# A nanobody at the helical face of an acyl-CoA thioester hydrolase

The target is an acyl-CoA thioester hydrolase from Actinomycetes: MARFTTDVALRWSDMDVFGHVNNNKFMVLLEEARVAMMFDTAEAAGITGFREGVVVARHEVDFLLPVTVPAETRVEVWIERIGNSSFTFAYELFANDKLALKARSVMVPFNTETQRPRRVTAAERDFLERWTD

The starting binder is a nanobody, numbered sequentially along its chain: DVQLQASGGGSVQAGGSLRLSCVASQNIEDIFMMGWYRQVPGSQRERVALIGRSLISYAGSVEGRFTISRDNAKNSIYLQMNNLKPEDSAVYYCRAYKGGQYWGQGTQVTVSS

Predicted structure:
Amino acid sequence: MARFTTDVALRWSDMDVFGHVNNNKFMVLLEEARVAMMFDTAEAAGITGFREGVVVARHEVDFLLPVTVPAETRVEVWIERIGNSSFTFAYELFANDKLALKARSVMVPFNTETQRPRRVTAAERDFLERWTD
Amino acid sequence: DVQLQASGGGSVQAGGSLRLSCVASQNIEDIFMMGWYRQVPGSQRERVALIGRSLISYAGSVEGRFTISRDNAKNSIYLQMNNLKPEDSAVYYCRAYKGGQYWGQGTQVTVSS
């Protein structure tokens, strides 16, 4: 099955006073990774509905190993679950080839003009299923 | 609304180098993600490199040869292209994501054998 993989760069300034990368920096990095996945692959598939109307309903994050800089880091992103009106990203972050973080994000397609959740379309489901693992 | 101005294309022989520049009309610290794509006639645009606050990603075909970077003071991203090959010949496009998708005009890179 397909996982979207991207290298990430962490800077010395991402570390907190305790000498480890601040947990909040990982949340920004995960957002960048899922947007990179969606941006490239959704556009190539002609899927435009996620552009303006997807919100995060829940994040779950397990911090498995502290990360210090410098480190060779990469993130793997895939789709874990597709519901009727939601879908779930899964992530694994590796630092120096060791699993350092696991996460999930529950996403809800949303219409910003009506302020209501909407269903995942058939085309969106077909796209998301290509990235299940 | 983000306007992007790409430059730096040209012709070089195989093994040569070029540096592409892309200037944004807005502070790039406020732009979520930027990158470079390329297109050969008859094919879809393909990702070459992406840069966010923490994320840097390369296509496998250019990794080790190309380097993306950003200069916040100049509102610019760059693509340093080393050890160029004929298959790198394409129109290169700068892209930005900030709530929507924005593209610059292309700049032609031609690598002769």

The site centres on a helical stretch of the target, where nonpolar V35, A36 and F39 lie among acidic E31, E32, D40 and E43. The nanobody's CDR1 and CDR2 loops gather around E32, and CDR2 also pairs its backbone with the target's D7 and A9. CDR3 covers the target's F39, while the binder's framework residues Y37 and R47 engage D40. All structures and changes in binding described here come from computation, not experiment.

## CDR1 and CDR2 around the target's E32

Trial 1 replaces F with Y at position 32, and this variant should come out behind the starting design. The binder's F32, in CDR1, rests against the target's E31, E32 and V35. Tyrosine only adds a hydroxyl, yet the variant cannot be placed reliably, so the polar tip may be hard to accommodate.

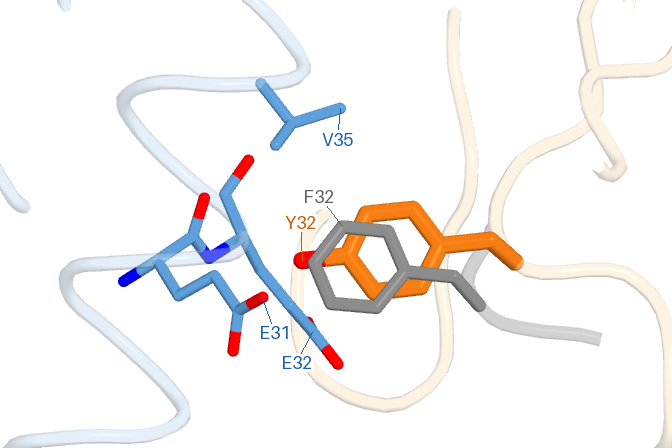
F to Y at position 32 beside the target's E31, E32 and V35, with the old side chain gray, the new one orange and target residues blue. Dashes in these pictures mark polar contacts in a single prediction; the text follows the consensus of the predictions, so the two can differ.

In trial 2, the likely effect of I to H at position 56 is that binding gets neither stronger nor weaker. This CDR2 residue gives up packing against the target's A9 and gains a backbone hydrogen bond involving T6. Its main chain still pairs with the target's D7, which may matter more than the side chain. I56 stays.

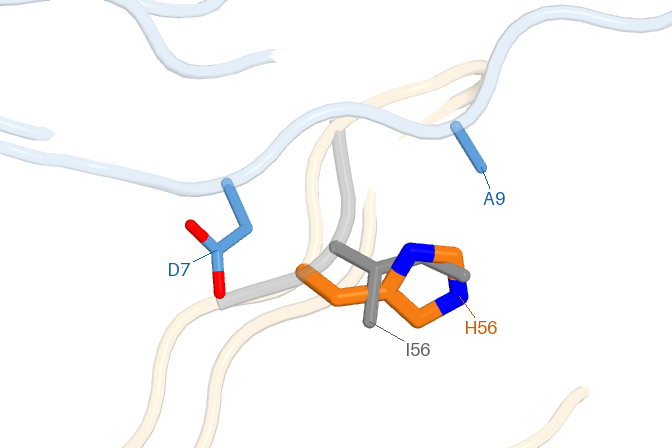
I to H at position 56, with the target's D7 and A9.

Trial 3 combines S to D at position 54 with Y to F at position 97, and predicted affinity stands below that of the starting design. In CDR2, S54 makes backbone hydrogen bonds with the target's A9 and E32 and touches L29. In CDR3, Y97 covers the target's V35 and F39. With no dependable structure for the variant, neither the added charge nor the missing hydroxyl can be singled out.

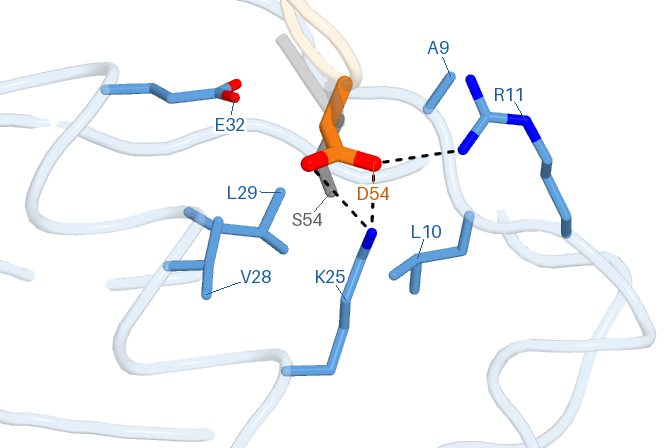
S to D at position 54, with target residues including A9, K25, L29 and E32.

Where G to Y at position 52 is made, in trial 4, computed affinity slips. The binder's G52, in CDR2, only grazes the target's E32. The variant has no reliable placement, but a large ring plausibly crowds a spot where the loop runs close to the helix.

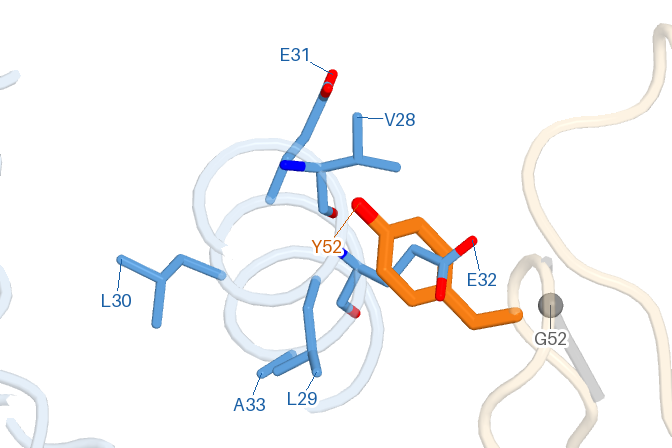
G to Y at position 52, laid onto the earlier design's pose, with the target's V28 through A33.

## CDR3 and the neighbouring loops

In trial 5, with G to Y at position 100, modelled recognition of the target about equals that of the best design so far, still the starting one. The CDR3 glycine has no lasting contact, and tyrosine merely brushes the target's R51, E52 and T112. Meanwhile the binder's L55 and I56 lose packing against the target's A33 and A9, respectively. The ring seems too peripheral to help and is not kept.

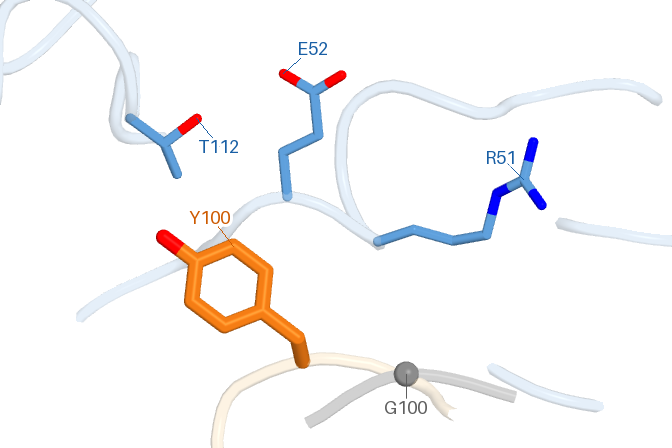
G to Y at position 100, with the target's R51, E52 and T112.

In trial 6, F to R at position 32 appears, in this model, to leave the binder worse at binding. Arginine might seem a natural partner for the target's E31 and E32, but no credible complex emerges. Together with the tyrosine result, this suggests that the position prefers a nonpolar ring lying against V35 and the carbon portions of the glutamates.

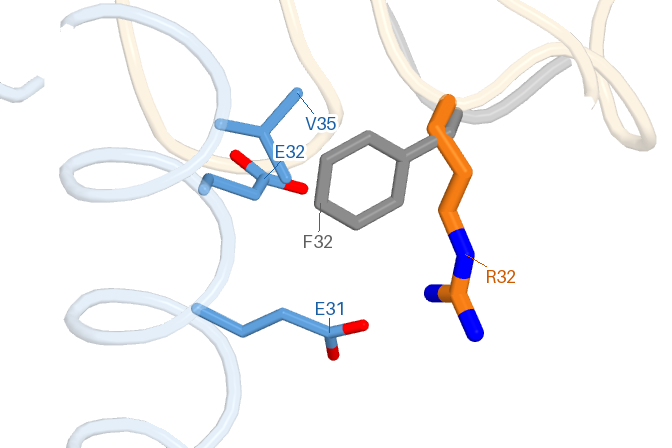
F to R at position 32, with the target's E31, E32 and V35.

If R to Y at position 95 and G to Y at position 99 are tested together, as in trial 7, the pair should come out behind the best design so far. The binder's R95 lies against the target's F39 and forms salt bridges with D40 and E43, while G99 skims R51. Two new rings may overcrowd CDR3, but the variant's placement is too uncertain to say.

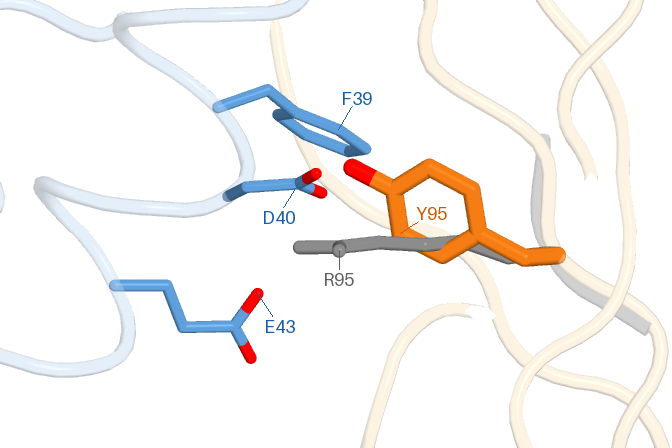
R to Y at position 95, laid onto the earlier design's pose, with the target's F39, D40 and E43.

In trial 8, the likely effect of S to D at position 54 with Q to F at position 101 is that binding gets much stronger. D54 forms salt bridges with the target's R11 and K25, though it sits near the like-charged E32. In CDR3, Q101 makes only glancing contact, whereas F101 settles against the target's F39. The binder's M33 and Y37 also reach F39, although Y37 loses its hydrogen bond to D40. Either replacement could contribute, and both are carried forward in the new best design so far.

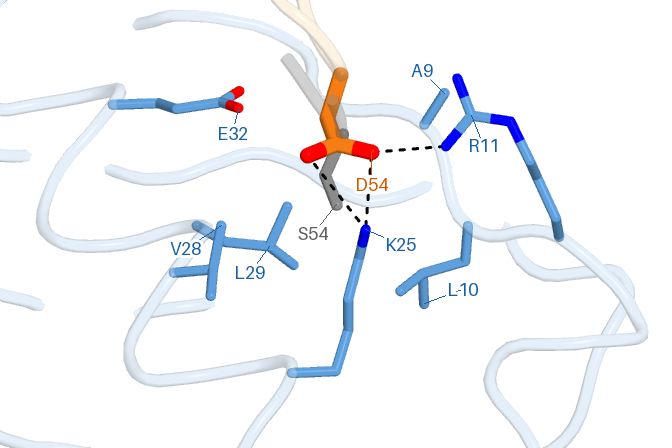
S to D at position 54, with target residues including R11, K25, L29 and E32.

## The patch around the target's F39

Trial 9 makes Y to H at position 97 and F to L at position 101, and predicted affinity stands far below that of the best design so far. Both original rings contact the target's F39, and Y97 also covers V35. Histidine is smaller and more polar, and leucine is not aromatic, so either could weaken this cluster. The variant cannot be positioned with confidence.

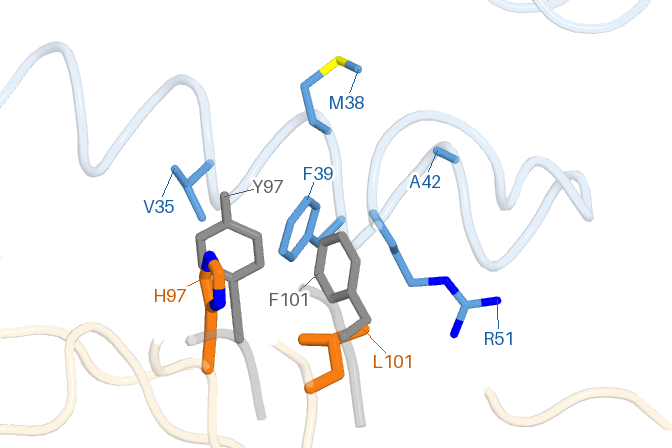
Y to H at position 97 and F to L at position 101, with target residues including V35, M38 and F39.

Where Y to V at position 97 is made alone, in trial 10, computed affinity falls sharply. Again no trustworthy structure results. Valine is nonpolar but probably too short to span the target's V35 and F39 as tyrosine does. Y97 stays.

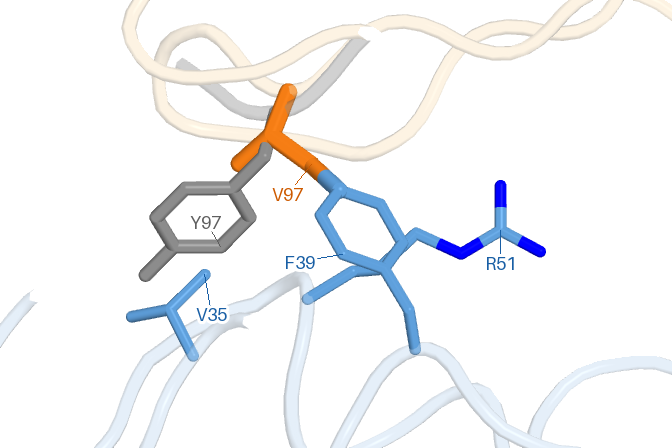
Y to V at position 97, with the target's V35, F39 and R51.

In trial 11, with R to I at position 95, modelled recognition improves over the best design so far. Isoleucine keeps contact with the target's F39 but gives up arginine's hydrogen bond to that residue's backbone and its salt bridge with E43. The binder's Y37 regains its hydrogen bond to D40, F32 reaches the target's V28 and Q44 reaches A45, while M33 loses some packing. A compact nonpolar side chain may suit the aromatic cluster better than a long charged one. I95 is kept.

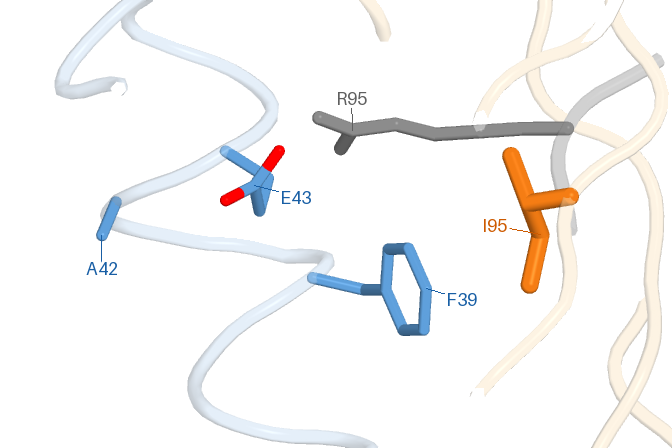
R to I at position 95, with the target's F39, A42 and E43.

## Along the helix, from K25 to E43

In trial 12, D back to S at position 54 appears, in this model, to leave the binder better at binding. Aspartate pairs with the target's R11 and K25 but also lies near acidic D14 and E32. Serine hydrogen-bonds to K25 without that repulsion, and the binder's L55 recovers its backbone hydrogen bond to E32. The salt bridges apparently do not repay their cost, which points to F101 as the source of the gain in trial 8. S54 is carried forward.

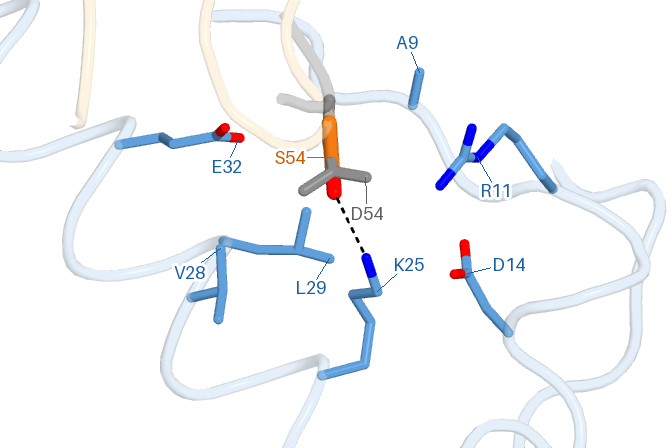
D to S at position 54, with target residues including R11, D14, K25 and E32.

If F to L at position 101 is tested alone, as in trial 13, it should come out far behind the best design so far. The binder's F101 now touches the target's M38, F39, E43 and R51, while leucine keeps only F39 and E43. The binder's F32, M33 and Q44 lose packing too. The ring's breadth seems to matter beyond its nonpolar character, and F101 stays.

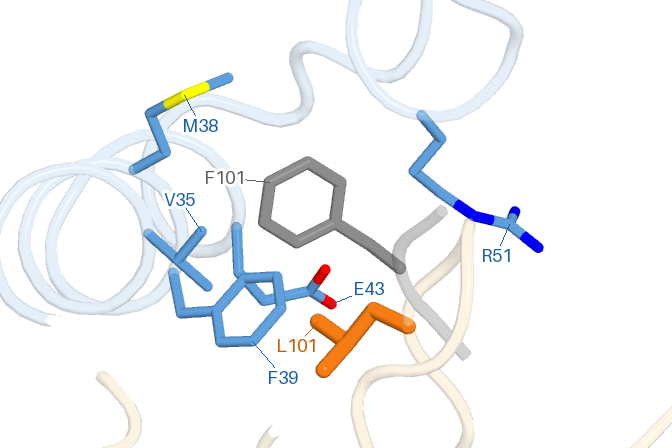
F to L at position 101, with target residues including M38, F39, E43 and R51.

In trial 14, the likely effect of I to V at position 28 with R to I at position 53 is that binding stays about the same. The binder's position 28, in CDR1, makes no lasting contact in either form. In CDR2, I53 reproduces arginine's packing against the target's V28 and its backbone hydrogen bond to E32, so the charge looks dispensable. Neither replacement is kept.

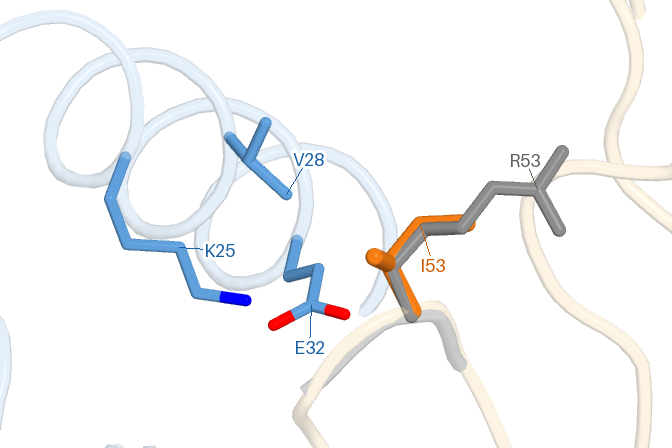
R to I at position 53, with the target's K25, V28 and E32.

Trial 15 pairs F to A at position 32 with L to I at position 55, and predicted affinity stands far below that of the best design so far. Alanine loses the target's V28. I55 keeps its contacts with the target's E32 and adds T6 and A36, but the whole binder shifts, and its Y37 lets go of D40. Losing the ring is a plausible cause, though the branched isoleucine may share the responsibility.

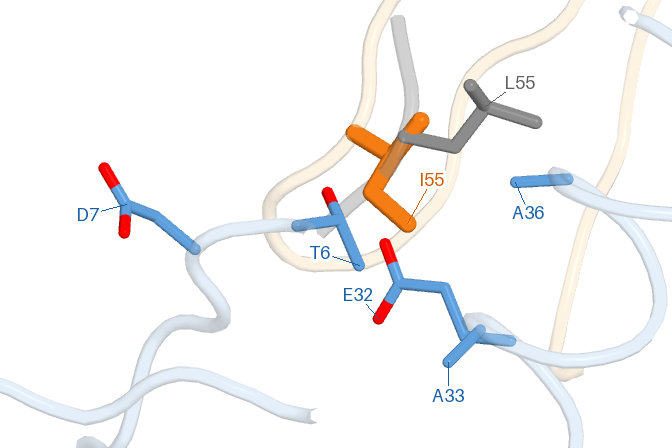
L to I at position 55, with the old binder laid onto the new pose and the target's T6, D7, E32, A33 and A36 drawn.

## The interface as a whole

The best design overall, from trial 12, differs from the start only by R to I at position 95 and Q to F at position 101. It is predicted to bind far better, with moderate confidence in the modelled interface.

Its sequence is: DVQLQASGGGSVQAGGSLRLSCVASQNIEDIFMMGWYRQVPGSQRERVALIGRSLISYAGSVEGRFTISRDNAKNSIYLQMNNLKPEDSAVYYCIAYKGGFYWGQGTQVTVSS

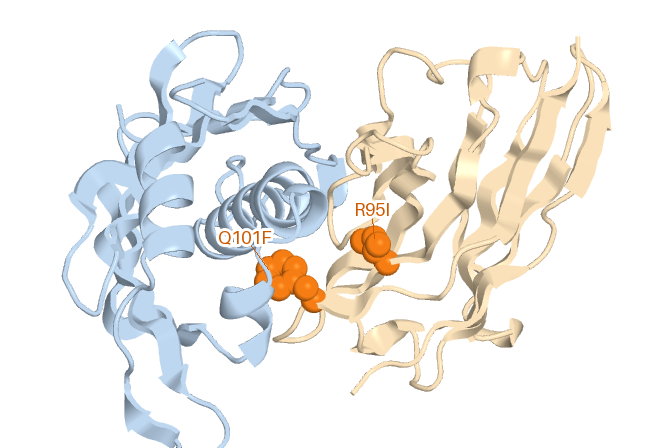
The final complex, with the target pale blue, the binder pale orange and side chains that differ from the start as orange spheres.

The predictions favor a nonpolar, largely aromatic enclosure for the target's F39: the binder's F101 and Y97, with compact I95 and the framework's Y37 and W103 alongside. Near the target's E32, they favor phenylalanine at binder position 32, glycine at 52 and neutral serine at 54, with the CDR2 backbone supplying hydrogen bonds. The binder's Y37 and R47 provide polar partners for D40, though neither is varied here. Binder positions 28, 53, 56 and 100 appear more tolerant.

The predictions argue against shrinking the rings at 97 or 101, adding bulk at 52, or putting a polar tip at 32. Charge deserves caution even on this acidic surface, since the designs are expected to bind better after giving up salt bridges at both 54 and 95.